# Pairing a minibinder with an exposed strand edge

How do you take hold of the edge of a beta sheet? Its backbone offers hydrogen bonds, but water can satisfy those too. A binder has to line up its own backbone while fitting its side chains to a mixed surface of greasy and charged groups. That is our problem with NADH-quinone oxidoreductase subunit C from Acidimicrobiia.

Here is the target sequence: MRGQVVLHPDRDGYVAVVERLRSAGYWMCVDLCGVDYLGHPAGRWLPDGVTAERFEVVLNLLNHTEHTRIRVRLQVPADDPVVPTISHLHPGVSNHERETFDLFGIAFDGHPDPSRILMPPGWVGHPLRKDDAPARIPVQFKGAAS

And here is the starting minibinder, 69 residues long: GLNEMSIFFDKENRILKITFLDEDYTAIYSFDFDYDKKEVLYSDKKDKKIISLEEAKEQVKDLYETFIQ

Here is the predicted structure of the unmutated complex.
Amino acid sequence: MRGQVVLHPDRDGYVAVVERLRSAGYWMCVDLCGVDYLGHPAGRWLPDGVTAERFEVVLNLLNHTEHTRIRVRLQVPADDPVVPTISHLHPGVSNHERETFDLFGIAFDGHPDPSRILMPPGWVGHPLRKDDAPARIPVQFKGAAS
Amino acid sequence: GLNEMSIFFDKENRILKITFLDEDYTAIYSFDFDYDKKEVLYSDKKDKKIISLEEAKEQVKDLYETFIQ
């Protein structure tokens, strides 16, 4: 109902933070998604000391007993877009991680089934990356040939 | 009103900074942890002061309880 608690671990501390939250009663993953800040580097607030990166992984957890939510925001660099999986802690997140890879190209290291889920097999590219604009591919090839 | 409680961690996965923000992302209260000195720099709009780790934990808990309700 009220304010939002937001945690900013680095990638190396991410799994440990999620483990501690789970021990504190945050057993349910509400969602996990990616964000691409290309072209909008000032489009978010971050604590002093956290380096803004091109990509972000946003994880929302729920404590059903206390009716409280916690958000985890993880900065992910473009030149190494890899974060650890938390699918072993929250099996329901597995498909969210696969979707995030399909859409943004953020890999989840240790994921048990990293195959693409939204894109066809053999698809090249990540459609929600800001530099993967649809106009560069589908319109030019469909005989709009202009 | 307070809209967000932001928590930043060091590479050892310890809390390094806690910031309470209003809806415009203005920092209203800040707690900067120094584990070597066992001190916390507390900041609000009026003042900054050094407090103990124990006092910081109590103040953060009080703010959190007000914040979530």
């Amino acid at each position: 109902m009220r304010g939002q608690v937001v945690l900013h671990p680095d990638r190396d501390g991410y799994v440990a933070v999620v483990e501690r939250l789970r021990s504190a009663g945050y057993w349910m993953c509400v969602d996990l998604c990616g964000v691409d800040y290309l072209g909008h580097p000032a489009g978010r607030w971050l604590p002093d000391g956290v380096t803004a990166e091109r990509f972000e992984v946003v994880l929302n957890l729920l404590n059903h007993t206390e009716h409280t939510r916690i958000r985890v925001r993880l900065q992910v660099p473009a030149d190494d877009p890899v974060v650890p999986t938390i699918s072993h802690l929250h099996p329901g997140v597995s498909n969210h991680e696969r979707e995030t890879f399909d859409l943004f190209g953020i890999a989840f290291d240790g994921h048990p089934d990293p195959s693409r889920i939204l894109m066809p097999p053999g698809w090249v590219g990540h459609p929600l990356r800001k530099d993967d604009a649809p106009a560069r591919i589908p319109v030019q090839f469909k005989g709009a040939a202009s | 009103g307070l809209n967000e409680m932001s928590i930043f961690f060091d590479k050892e996965n310890r809390i390094l900074k806690i910031t309470f923000l209003d809806e415009d992302y203005t920092a209203i209260y800040s707690f900067d942890f120094d584990y070597d000195k066992k001190e916390v720099l507390y900041s609000d709009k009026k003042d900054k002061k050094i407090i103990s780790l124990e006092e910081a934990k109590e103040q953060v808990k009080d703010l959190y309880e007000t914040f979530i309700q």

All the structures and binding effects we discuss come from computation, not from measurement.

The binder's first strand runs alongside target residues Q4, V6 and H8, while nearby side chains meet the target loop from W45 to V50. Each candidate makes one replacement in the best binder so far, which we call the template.

## The paired strand and the target's tryptophan loop

We begin with I to M at position 7. The isoleucine makes backbone hydrogen bonds with target V6 and H8 and rests against L7. With methionine in place, the target is predicted to be engaged less well than by the template. The same contacts persist, so they don't explain the loss. Perhaps flexible methionine supports a strand less well than isoleucine, which branches at its beta carbon.

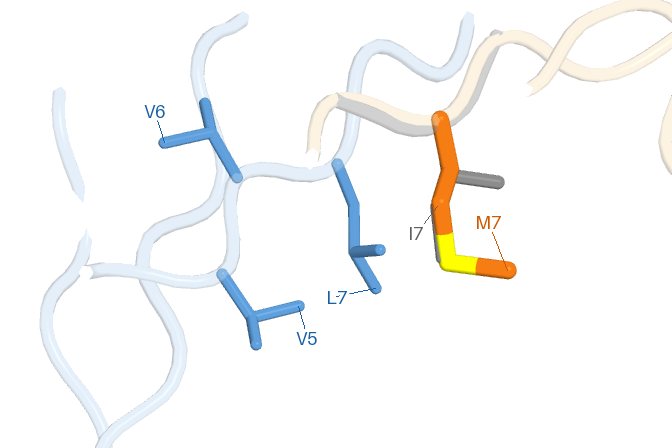
I to M at binder position 7, with the old side chain gray, the new one orange, and target V5, V6 and L7 blue. Dashes in these pictures mark polar contacts in a single prediction; the discussion ignores those that don't recur across predictions.

Next comes K to E at position 17, on the binder's second strand, where lysine forms a salt bridge with target D48. This replacement is worth a look, because it improves predicted binding, and it becomes our template. The glutamate lies against target P47, close to the like charge of D48, and binder F9 loses touch with target V17. Simple charge pairing would suggest the opposite result, and the contacts offer no clear explanation.

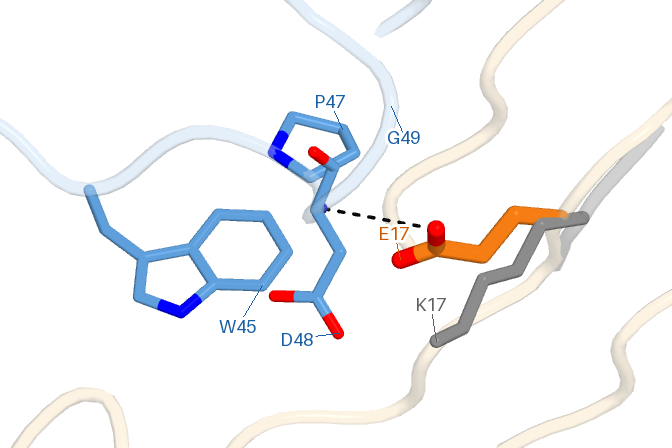
K to E at binder position 17, beside target W45, P47, D48 and G49.

Now take that glutamate, next to target P47 and D48, and try E to Y at position 17. Predicted affinity is greatly diminished versus the template. Tyrosine leans on target D48, while binder N13 loses its hydrogen bond and packing with target G13. The ring may shift how the binder sits, at a cost elsewhere.

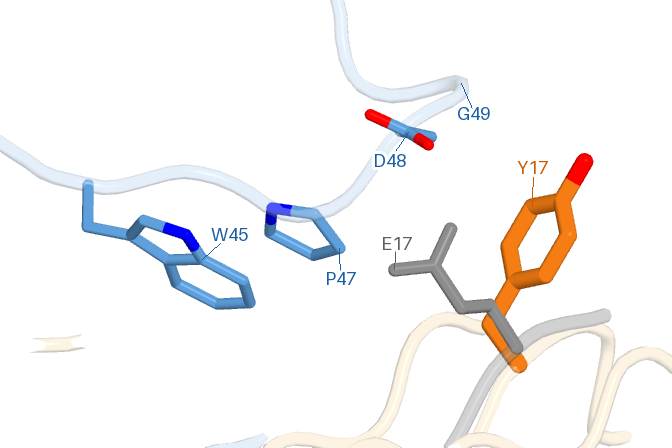
E to Y at binder position 17, with target W45, P47, D48 and G49.

Back on the first strand, we have F to T at position 9. Phenylalanine touches target L7 and P9, and its backbone bonds to H8. The modelled effect is improved engagement, so threonine joins E17 in the template. The backbone bond stays, the ring's contacts go, and binder N13 now reaches target V17. A smaller, beta-branched residue may let this end of the strand settle more comfortably.

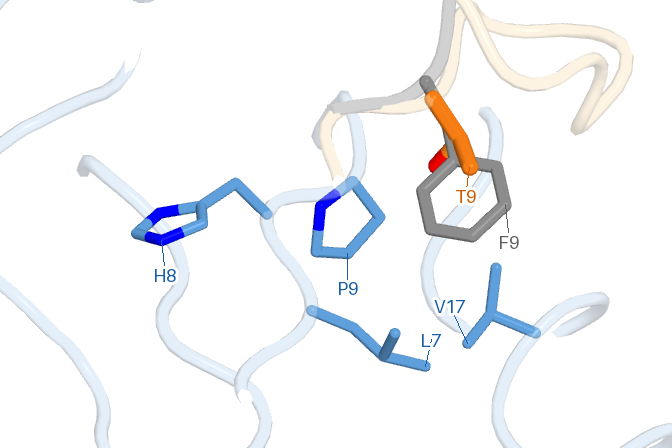
F to T at binder position 9, near target L7, H8, P9 and V17.

Consider L to Y at position 21, where leucine sits against target W45. This replacement compromises predicted affinity, and we keep leucine. Tyrosine gives up W45 and only grazes target P47. Binder S6, F8 and E17 also lose interactions with target H8, P47 and D48, respectively, suggesting that the larger ring unsettles the whole patch.

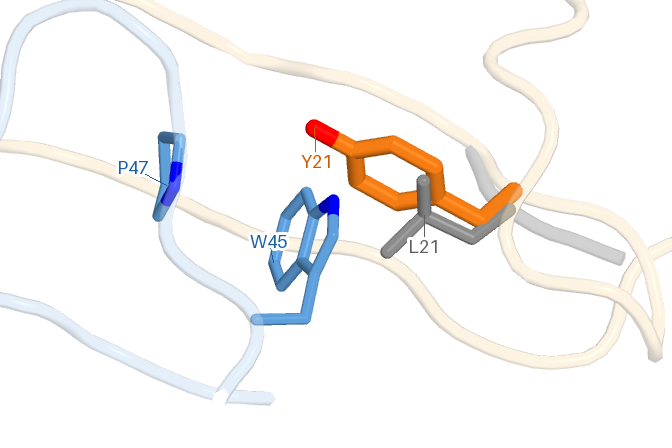
L to Y at binder position 21, with target W45 and P47.

What about E to I at position 17? In the current template, glutamate touches target P47 and hydrogen bonds to the backbone of D48. With isoleucine, the binder is expected to bind far less avidly. It adopts a different pose, in which this residue has no lasting contact with the target. A hydrophobic side chain seems poorly suited to this spot.

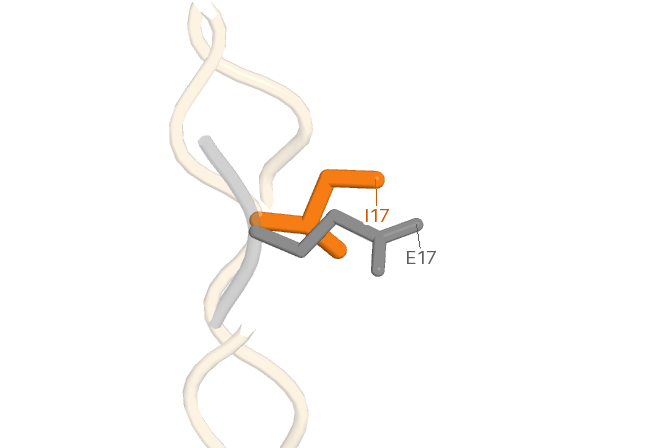
E to I at binder position 17, with the old binder laid onto the new pose and no target residue near enough to draw.

Our next candidate carries Y to V at position 25, a loop residue that also touches target W45. With valine in place, the target is engaged about as well in the prediction, and the template stays. Valine still reaches W45, so the contact apparently needs no aromatic ring.

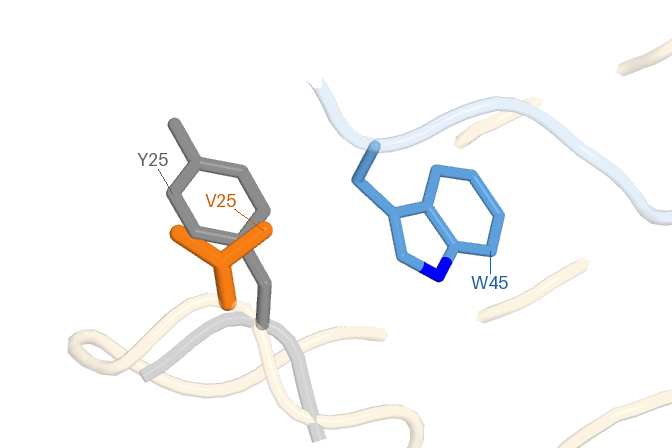
Y to V at binder position 25, beside target W45.

## The strand's hydrophobic face and the binder's helix

We turn to I to Y at position 7, where isoleucine pairs with target V6 and H8 and contacts L7. This one deserves a look, because it severely impairs computed binding. Tyrosine keeps the backbone bonds and spreads across target V5, V6 and L7. Binder T9 gains contact with target L7, but binder M5 loses target V5. The ring probably crowds its neighbor, a reminder that added contacts need not mean a better fit.

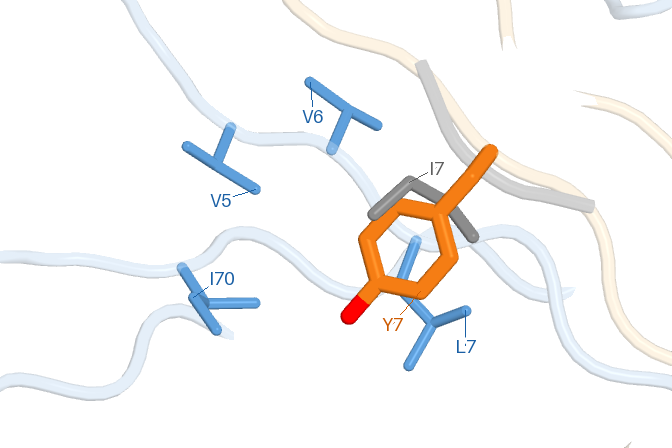
I to Y at binder position 7, among target V5, V6, L7 and I70.

That neighbor changes next, with M to D at position 5. Methionine covers target V5, while its backbone bonds to Q4 and V6. Predicted affinity falls far below the template's. No reliable pose emerges, so we cannot describe new contacts. Plausibly, aspartate is costly to bury against valine, and it is also a poor strand former.

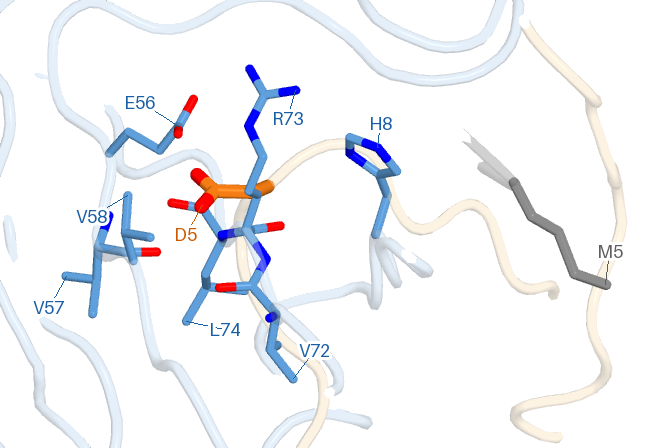
M to D at binder position 5, with the variant laid onto the earlier design's pose and target H8, E56, V57, V58, V72, R73 and L74 drawn.

On the binder's helix, we try F to I at position 67, whose ring lies over target G3 and Q4. Modelled engagement is comparable to that of the template, which we keep. Isoleucine still touches target G3 and adds a backbone hydrogen bond to it, while binder Y64 gains contact with target V5. These gains may offset the lost contact with Q4.

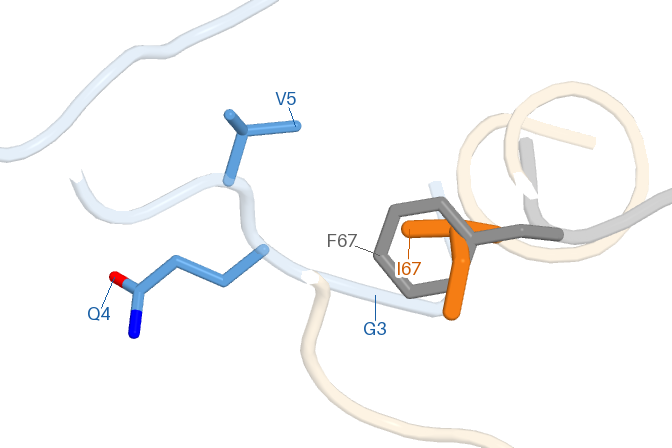
F to I at binder position 67, near target G3, Q4 and V5.

## The target's helix and the surfaces flanking the strand

Here is N to W at position 13, in a binder loop where asparagine meets V17 on the target's helix. The replacement sharply compromises predicted affinity. Tryptophan reaches target L7, V17 and R20, but binder K11 parts from target D10. Making room for so large a ring may displace the loop.

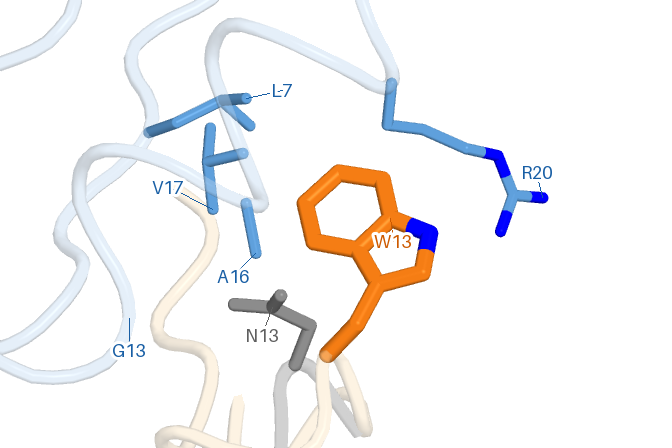
N to W at binder position 13, with target L7, G13, A16, V17 and R20.

Then comes E to D at position 17, shortening the side chain that touches target P47 and bonds to the D48 backbone. With aspartate, the binder is expected to bind much as before, and glutamate stays. Aspartate makes no persistent target contact, so glutamate's particular contacts look dispensable. What the two share, and lysine, tyrosine and isoleucine lack, is negative charge, though why that should help remains unclear.

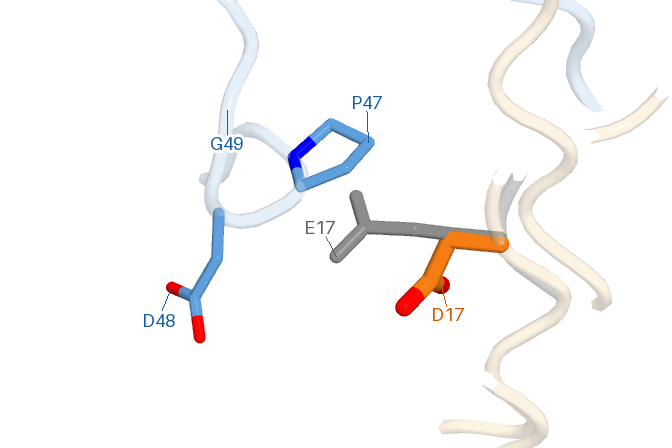
E to D at binder position 17, with target P47, D48 and G49.

Now try E to F at position 4, where glutamate rests against target V6. With phenylalanine in place, modelled engagement is worse than the template's. The ring contacts target Q4 instead, and trading away V6 may account for the loss.

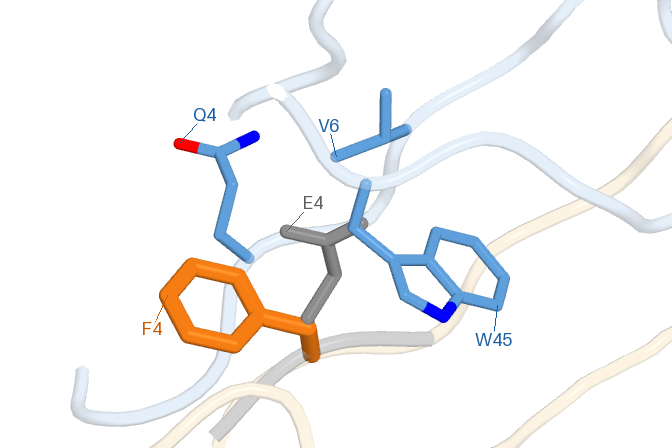
E to F at binder position 4, near target Q4, V6 and W45.

Next is T to Y at position 9, where threonine contributes only backbone bonding with target H8. This candidate merits attention, because predicted binding is greatly impaired. Tyrosine keeps that bond and touches target L7 and P9, as phenylalanine did, while binder N13 loses target V17. Both aromatics fare worse than threonine, supporting the idea that bulk here holds the adjoining loop off the target's helix.

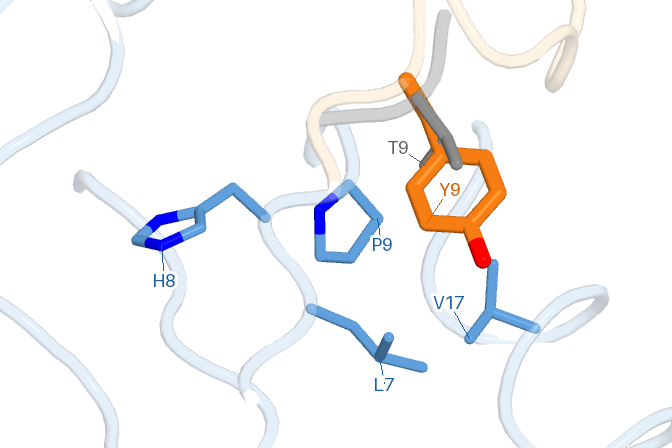
T to Y at binder position 9, with target L7, H8, P9 and V17.

## From the rim to the central strand

At the binder's tail we have Q to E at position 69, a residue with no stable hold on the target. Predicted affinity is about the same, and the template is unchanged. Glutamate finds no steady partner either, which suggests that extra negative charge does not help just anywhere.

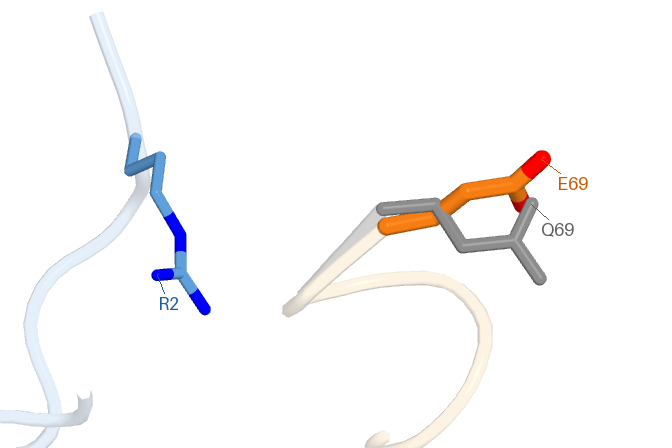
Q to E at binder position 69, with target R2.

Take N to R at position 13, again replacing the asparagine beside target V17. The computed effect is greatly reduced engagement. Arginine stretches along target A16, V17 and R20, bringing its positive charge near that of R20. Repulsion may contribute, but uncharged tryptophan also fares badly, so size is the likelier common cause.

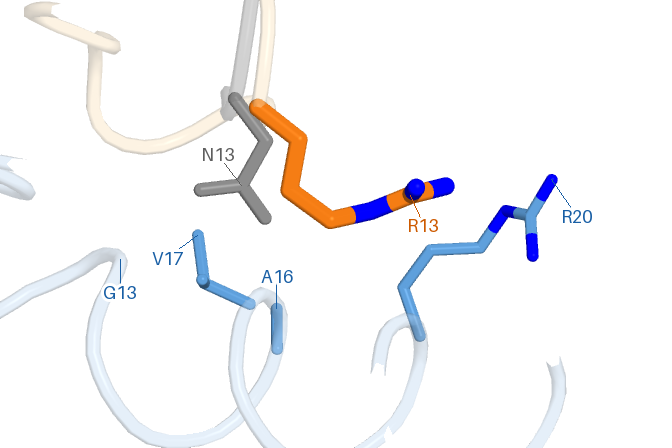
N to R at binder position 13, beside target G13, A16, V17 and R20.

We move to N to I at position 3, whose backbone bonds with target Q4. This replacement spares predicted affinity without clearly raising it, so asparagine stays. Isoleucine makes the same bond, and the side chain appears to matter little.

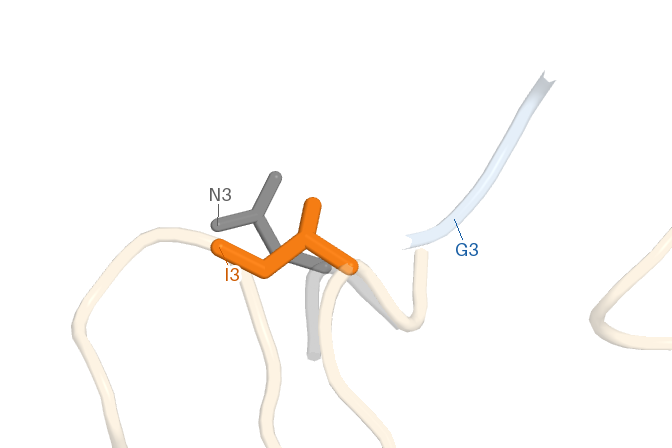
N to I at binder position 3, near target G3.

And I to V at position 7? This trims the residue that pairs with target V6 and H8 and leans on L7. With valine, the binder is expected to bind about as avidly, and we keep isoleucine. Valine preserves those contacts, and binder I68 gains one with target T68. Set beside methionine and tyrosine, this points to a preference for compact, beta-branched side chains.

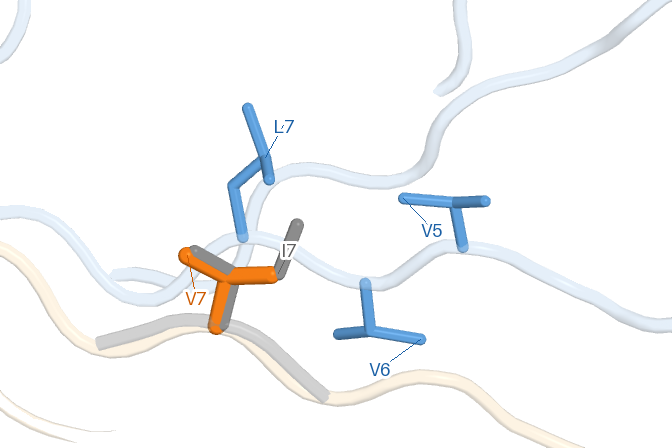
I to V at binder position 7, with target V5, V6 and L7.

## The whole interface

The best design carries K to E at position 17 and F to T at position 9. It is predicted to bind far better than the starting binder, and its interface is modelled with confidence.

Its sequence is: GLNEMSIFTDKENRILEITFLDEDYTAIYSFDFDYDKKEVLYSDKKDKKIISLEEAKEQVKDLYETFIQ

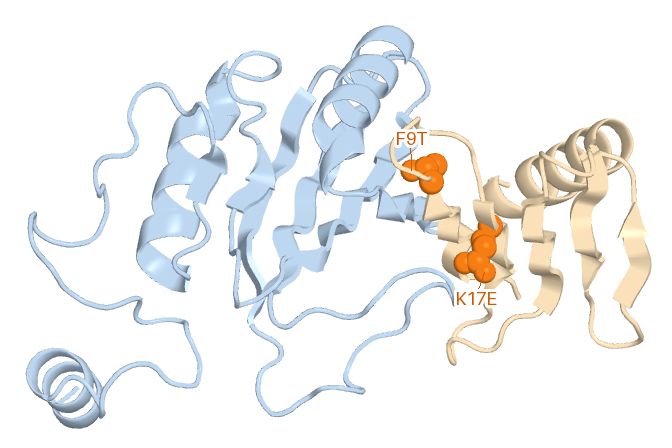
The final complex, with the target pale blue, the binder pale orange, and the changed binder side chains T9 and E17 as orange spheres.

So what does this target want? The predictions favor a binder strand whose positions 3, 5, 7 and 9 pair with the backbone of target Q4, V6 and H8. Along that strand, they prefer glutamate to phenylalanine at 4, hydrophobic methionine to aspartate at 5, isoleucine or valine at 7, and small threonine at 9. Facing the target's helix, they favor compact asparagine at 13.

At the target's tryptophan loop, binder S6, F8 and T19 make contacts that remain untested. The predictions there favor leucine over tyrosine at 21 and an acidic residue at 17, despite nearby target D48. Binder positions 3, 25, 67 and 69 each tolerate the one replacement tried.

Above all, the predictions steer us away from aromatic bulk at binder positions 7, 9 and 13, arginine at 13, hydrophobic side chains at 17, and aspartate at 5.